# Substitutions in a nanobody against a Mucorineae protein

The target is the ARS-binding protein 1 N-terminal domain-containing protein from Mucorineae.

Target sequence: MSNTRLRLTLSQKIEILDQFAMGNTNQIELGKWAQQKFDLIKPLSQQTVSNILSNADQLYSNIVAIKNSKSLKLPKYPQLDEEVCGN

Starting nanobody, numbered sequentially along the chain: QVQLVESGGGLVQPGRSLRLSCAASGYILGNDLVAWYRQAPGKQRELVASILGSLVTYYADSVKGRFTISRDNGKNTVYLQMNSLKPEDTAVYYCNVNNVNYWGQGTQVTVSS

In silico complex, binder last:
């Protein structure tokens, strides 16, 4: 169990964006919130949170496109290789 | 050097609309978080609506369905469209970028019959 590597999914990144927009804007505290919410081994770094925030429109467009697609091809959606799990 | 200018406030009757503008100069808003806060006399400043980038928005429950926040990066401006105004919307409205501790004069909105 402690050996599980966690990568943030698109939906989890959107949840982080929503929290930020709601006023949870301290990026260190947001990283701790994400740890608790997503059961991560450690808090997201401030750099990881900042990277998610700077990519907000792209991430949001991706989730909207997925939700609107009726014939979604399920190739492996390339997950962003971000250092979200403590790197 | 950075200036945020709130405008568009006024005195209106209940049920009417106003559109607030937050225009930036000396700073390009880009994708930054822009938020509208309001403060009524004797009350704490409260978050009303925010926009991150162009697509991610938040609205306080008290304004959801009545207010719409939007961004026009061609004009370096964020808008708050306020429809179906109520007396409890009476406040000074402030825009804020990235939740920094910088607050201008704001724009007064008064909703009274």
């Amino acid at each position: 169990m402690s050996n599980t590597r966690l990568r943030l999914t698109l939906s989890q990144k959107i949840e982080i964006l929503d929290q930020f927009a709601m006023g949870n804007t301290n990026q260190i505290e947001l990283g701790k919130w994400a740890q608790q919410k997503f059961d991560l081994i450690k808090p997201l770094s401030q750099q990881t949170v900042s990277n998610i925030l700077s990519n907000a429109d792209q991430l949001y467009s991706n989730i909207v496109a997925i939700k609107n697609s009726k014939s979604l091809k399920l190739p492996k959606y390339p997950q962003l290789d971000e250092e979200v799990c403590g790197n | 050097q950075v200036q945020l200018v709130e405008s568009g406030g006024g005195l209106v009757q209940p049920g009417r609309s106003l559109r607030l503008s937050c225009a930036a100069s000396g700073y390009i808003l880009g994708n930054d978080l822009v938020a509208w806060y309001r403060q009524a006399p004797g009350k704490q400043r409260e978050l009303v609506a925010s926009i991150l980038g162009s697509l991610v928005t938040y609205y306080a429950d008290s304004v959801k369905g009545r207010f719409t926040i939007s961004r026009d990066n061609g004009k370096n401006t964020v808008y708050l469209q306020m429809n179906s105004l109520k007396p409890e919307d009476t406040a000074v409205y402030y825009c804020n970028v990235n939740n920094v501790n910088y607050w201008g004069q704001g724009t007064q909105v008064t909703v009274s019959s």

The structures, and whether each change helps or harms binding, are computed predictions that no measurement has confirmed.

## 1. L52K

Q: The binder's L52, in CDR2, rests against the target's L17, F20 and A56. What does the substitution L52K do?

A: The variant ranks far lower than the starting design, which remains the incumbent. No reliable bound arrangement emerges for it. All three target residues are nonpolar, so the likely problem is burying lysine's charge with nothing to make up for the water it loses.

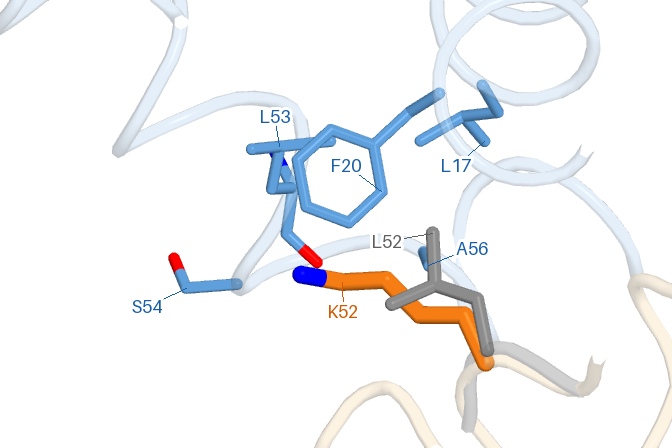
L52K is overlaid on the earlier pose, with the old side chain gray, the new one orange, and target residues, including L17, F20 and A56, blue. Here and below, any dashes link polar atoms that lie close in one sampled model; the text counts only contacts that most of the models share.

## 2. L55N

Q: Also in CDR2, L55 lies against the target's D57 and Y60, and its backbone hydrogen-bonds to D57. How does L55N fare?

A: It ranks far below the incumbent, and its position on the target is uncertain. Asparagine is close to leucine in size and offers the same backbone, so the loss probably comes from replacing the nonpolar surface that meets Y60 with a polar amide.

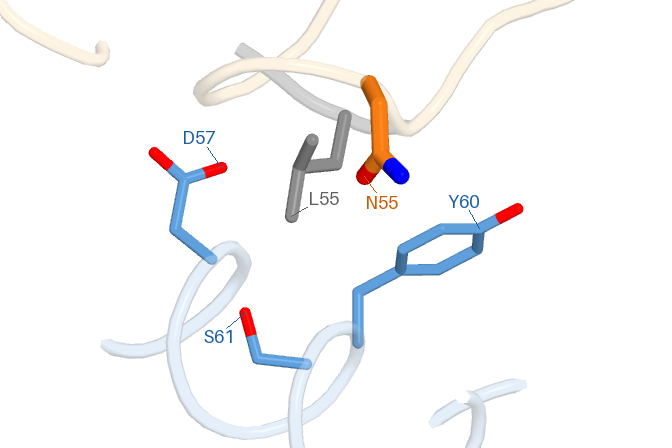
L55N is laid onto the earlier pose beside the target's D57, Y60 and S61.

## 3. I28T

Q: The binder's I28, in CDR1, makes no consistent contact with the target. What follows from I28T?

A: This variant ranks higher and becomes the incumbent, so T28 is carried forward. Threonine has no lasting contact with the target either, and the contacts do not explain the gain.

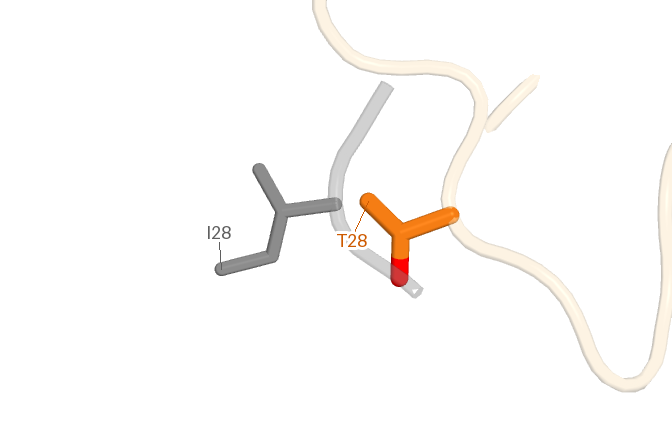
I28T is shown with no target residue close enough to draw.

## 4. V100G

Q: In CDR3, the binder's V100 has no regular partner on the target. What happens when V100G removes its side chain?

A: The design ranks higher, and the new incumbent carries both T28 and G100. Glycine makes no steady contact itself, but the binder's N98 takes over from N99 in touching and hydrogen-bonding to the target's T25. Glycine allows backbone angles that valine disfavors, which may let the loop settle more comfortably against T25.

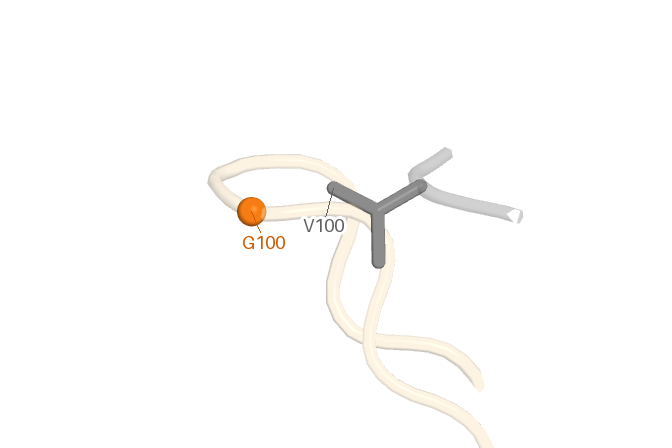
V100G is shown with the old binder laid onto the new pose and no target residue near enough to draw.

## 5. L52Y

Q: In the incumbent, L52 touches the target's F20 and A56. Where does L52Y, with its aromatic ring, rank?

A: It ranks about level, and the incumbent keeps leucine. Tyrosine retains both contacts, reaches the target's L53 and hydrogen-bonds to that residue's backbone. Meanwhile, the binder's L33 loses touch with the target's A21, so gains and losses may cancel. The site seems to have room for a larger side chain that is mostly nonpolar.

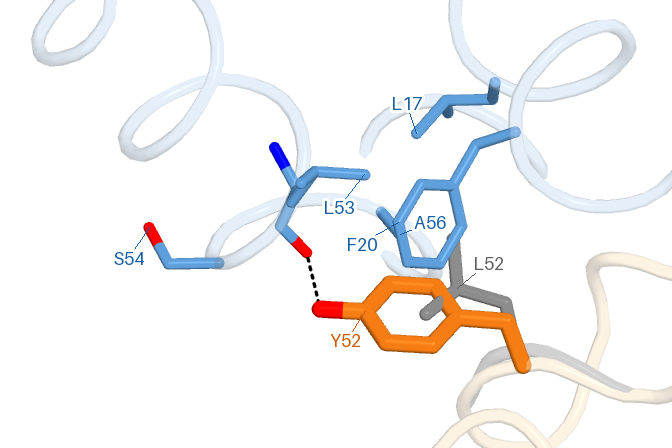
L52Y appears with target residues including F20, L53 and A56.

## 6. V56N

Q: The incumbent's V56, in CDR2, nestles among the target's L17, A56 and Y60. What is the effect of V56N?

A: The variant ranks lower and is set aside. Asparagine keeps the contact with Y60 but loses L17 and A56. The binder's S54 gains a hydrogen bond to the target's D57, which apparently cannot repay the lost nonpolar packing.

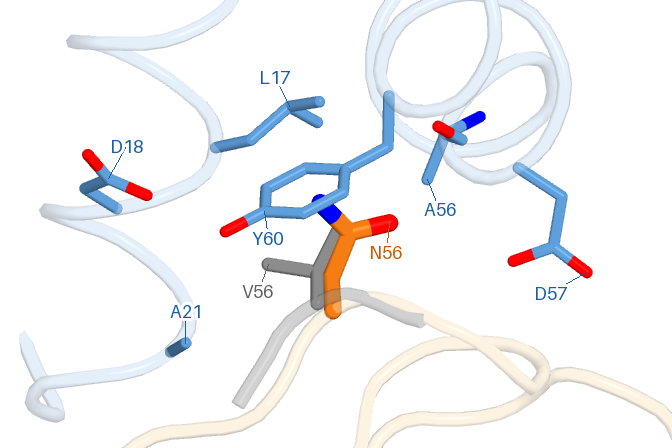
V56N appears among target residues including L17, A56, D57 and Y60.

## 7. S50W

Q: The binder's S50, in CDR2, hydrogen-bonds to the backbone of the target's A21. How does the design respond to S50W?

A: It ranks far lower, with no dependable placement on the target, so serine stays. Tryptophan lacks serine's hydroxyl and is much bulkier. It probably both loses the hydrogen bond and crowds a spot where the two proteins come close.

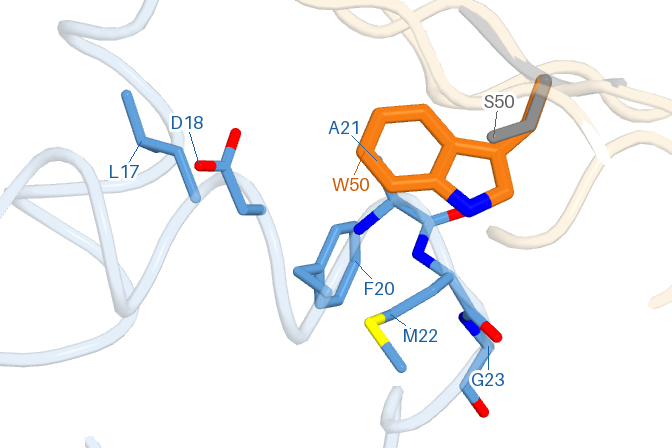
S50W is overlaid on the earlier pose near target residues including F20, A21 and M22.

## 8. L33A

Q: From CDR1, the incumbent's L33 presses against the target's F20 and A21. What comes of shortening it with L33A?

A: The result ranks far below the incumbent, and no well-defined complex is predicted. Alanine is still nonpolar, but its single methyl group probably cannot reach far enough to cover F20 and A21 as leucine does.

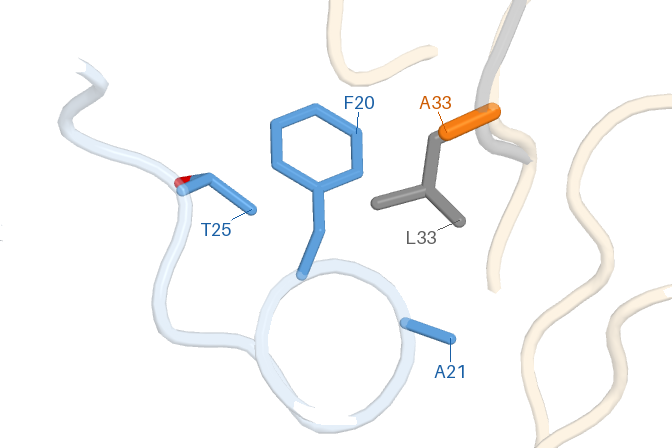
L33A is laid onto the earlier pose with the target's F20, A21 and T25.

## 9. S54T

Q: The binder's S54, in CDR2, hydrogen-bonds through its backbone to the target's D57. What does the extra methyl group of S54T do?

A: The ranking is essentially unchanged, and the incumbent stands. Threonine keeps the backbone bond and adds another hydrogen bond to D57. Such a bond may bring little net benefit, because both partners could otherwise bond to water.

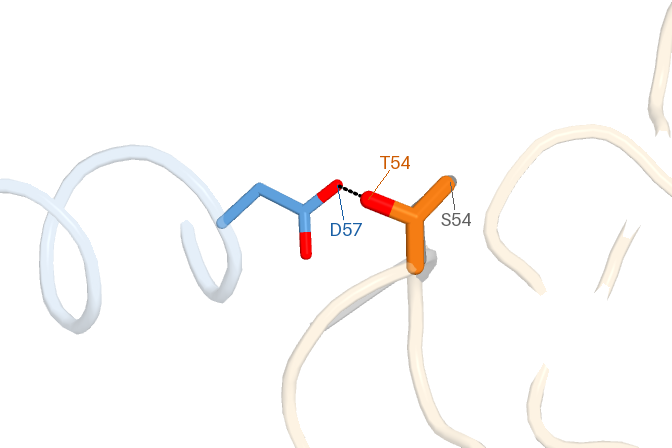
S54T is shown beside the target's D57.

## 10. S50A

Q: S50A removes the hydroxyl from the binder serine that bonds to the backbone of the target's A21. How does this variant compare?

A: It ranks far lower than the incumbent and cannot be placed on the target with any certainty. Alanine is smaller than serine, so crowding cannot be the whole story at this position. Like tryptophan, it lacks the hydroxyl, which suggests that the bond to A21 matters.

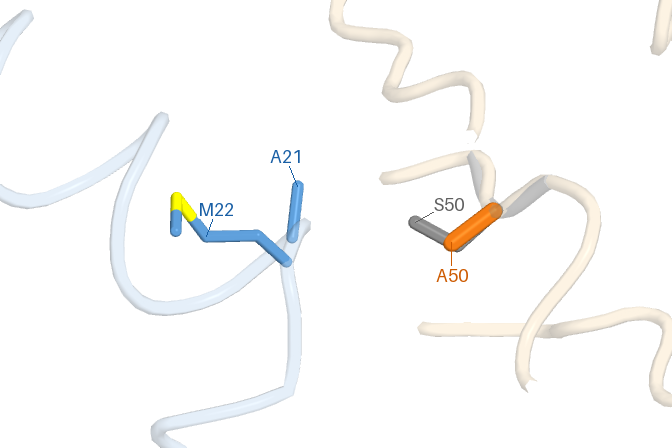
S50A is overlaid on the earlier pose next to the target's A21 and M22.

## 11. Y58Q

Q: The binder's Y58, in CDR2, lies across the target's A21 and M22. What happens with Y58Q?

A: The substitution ranks far lower and is dropped, with the bound geometry left unresolved. Glutamine is flexible and polar, and it probably cannot replace the broad, flat surface that the ring presents to these nonpolar residues.

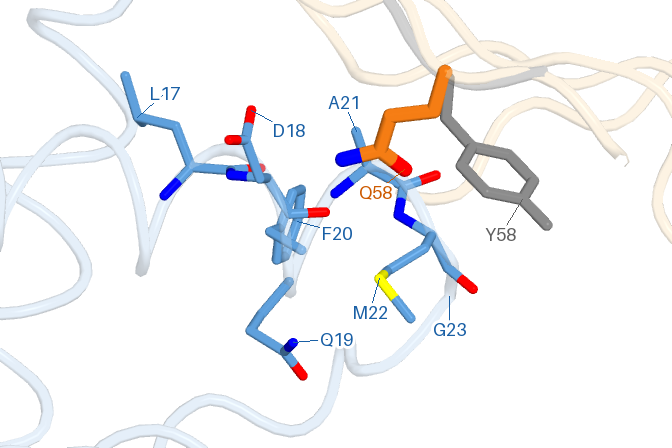
Y58Q is laid onto the earlier pose along target residues L17 through G23.

## 12. V56K

Q: The binder's V56 contacts the target's L17, A56 and Y60. How does V56K, which is longer and positively charged, perform?

A: It ranks lower, so valine remains. Lysine touches the target's L17, D18, A21 and Y60 and forms a salt bridge with D18, while the binder's S54 gains a hydrogen bond to the target's D57. Like asparagine, however, lysine loses A56. A snug nonpolar fit seems to be worth more here than added polar interactions.

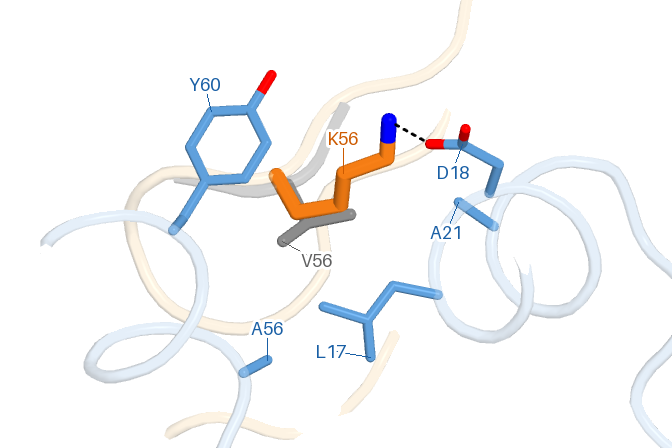
V56K appears with the target's L17, D18, A21, A56 and Y60.

## 13. L55S

Q: The binder's L55 leans on the target's D57 and Y60 and makes a backbone hydrogen bond to D57. Where does L55S land?

A: It lands far lower than the incumbent, without a trustworthy model of the complex. Serine and asparagine differ in size, yet both are polar and both fare badly. This points to leucine's hydrocarbon side chain as the important feature.

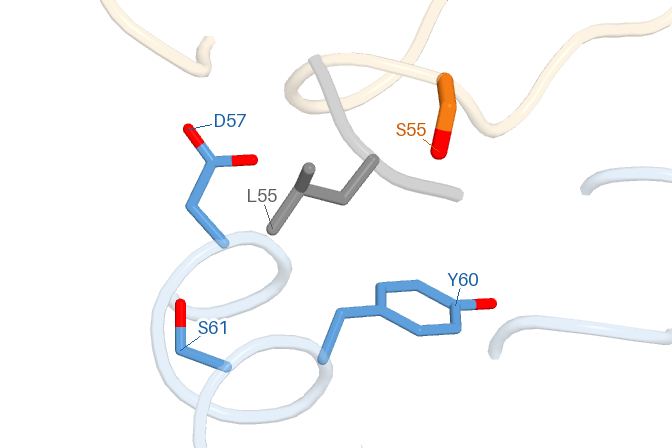
L55S is shown with the target's D57, Y60 and S61.

## 14. S50N

Q: S50N puts an amide where the binder's serine bonds to the backbone of the target's A21. What is the outcome?

A: The variant ranks far lower and has no settled position on the target, so S50 is kept. Asparagine can donate hydrogen bonds, but it does so from farther out and at different angles. Taken with tryptophan and alanine, it suggests that the site needs both serine's small size and its hydroxyl.

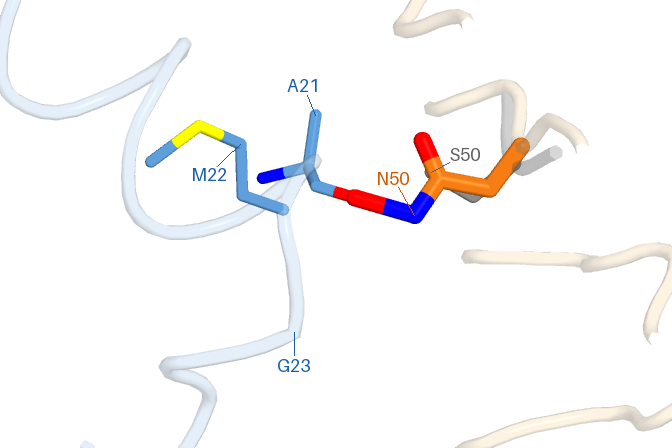
S50N appears beside the target's A21, M22 and G23.

## 15. N98D

Q: In the incumbent's CDR3, N98 touches the target's T25 and hydrogen-bonds to it. What does N98D, of nearly the same shape, do?

A: It ranks far below the incumbent, and no clear binding mode is predicted. Aspartate's side chain is negatively charged and normally cannot donate a hydrogen bond. Either the missing donor or the cost of partly burying a charge could be responsible, and this variant does not separate them.

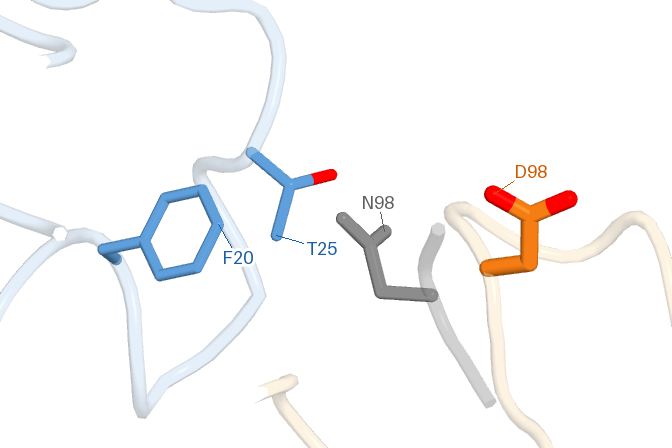
N98D is overlaid on the earlier pose near the target's F20 and T25.

## 16. L33T

Q: The binder's L33 meets the target's F20 and A21. How does L33T, with a branched side chain bearing a hydroxyl, rank?

A: It ranks far lower, leaving the incumbent in place and its own contacts undetermined. Threonine, like alanine, is shorter than leucine, so insufficient nonpolar reach is the likely common cause. Its hydroxyl may add a further penalty beside the ring of F20.

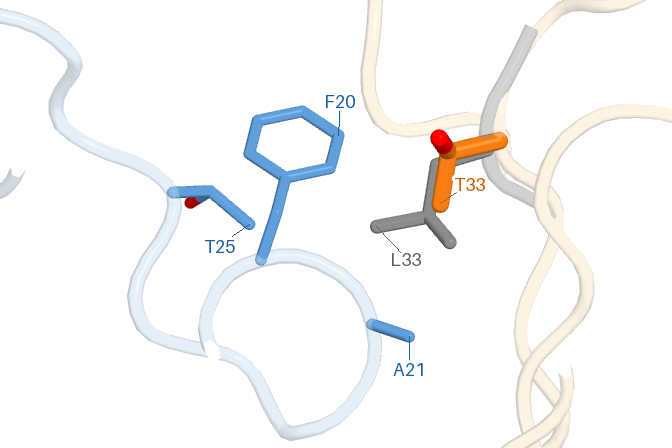
L33T is laid onto the earlier pose beside the target's F20, A21 and T25.

## 17. Y58V

Q: Y58V puts a compact nonpolar side chain where the binder's tyrosine covers the target's A21 and M22. How does it fare?

A: This variant ranks far lower, yields no convincing complex and is not kept. Since valine and glutamine both fall short, nonpolar character alone seems insufficient. The size and shape of the ring probably matter, although neither variant isolates the role of tyrosine's hydroxyl.

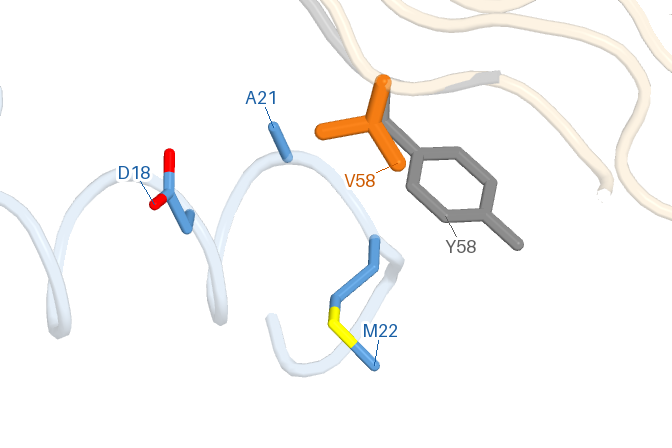
Y58V is overlaid on the earlier pose with the target's D18, A21 and M22.

## The best design

The best design carries I28T and V100G. It ranks far higher than the starting nanobody, and its interface is predicted with confidence.

Final sequence: QVQLVESGGGLVQPGRSLRLSCAASGYTLGNDLVAWYRQAPGKQRELVASILGSLVTYYADSVKGRFTISRDNGKNTVYLQMNSLKPEDTAVYYCNVNNGNYWGQGTQVTVSS

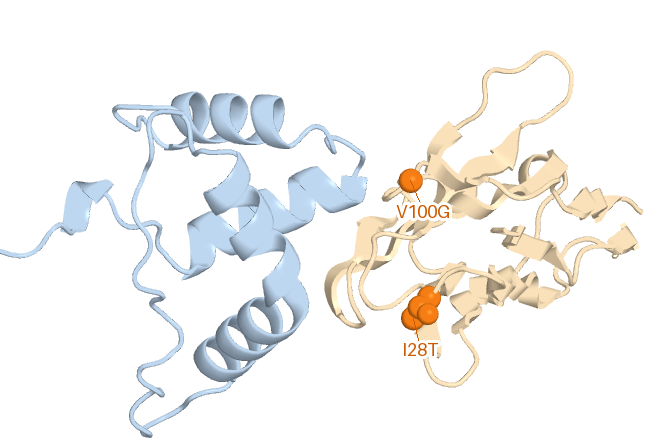
The final complex shows the target in pale blue and the binder in pale orange, with orange spheres marking the substitutions I28T and V100G.

## What this target wants from a binder

The predictions favor nonpolar cover over the target's helical residues L17, F20, A21, M22, A56 and Y60, supplied mostly by CDR2. On the binder, that means leucine at 33 against F20 and A21, leucine at 55 against Y60, a compact valine at 56 that reaches A56, and tyrosine at 58 over A21 and M22. Binder position 52 accepts leucine or tyrosine about equally. The framework's L47 also touches the target's M22, but no variant tests it.

The favored polar contacts are a serine at binder position 50 for the backbone of the target's A21, and a neutral asparagine at 98 for the target's T25. The backbones of binder residues 54 and 55 bond to the target's D57, with serine or threonine serving at 54. The predictions also favor threonine at binder position 28 and glycine at 100, although neither holds a steady contact with the target.

They disfavor lysine at binder positions 52 and 56, aspartate at 98, shorter or polar replacements at 33, 55 and 58, asparagine at 56, and every tested replacement of S50. Extra hydrogen bonds or a salt bridge bring no predicted gain in these variants when existing nonpolar packing is lost along the way.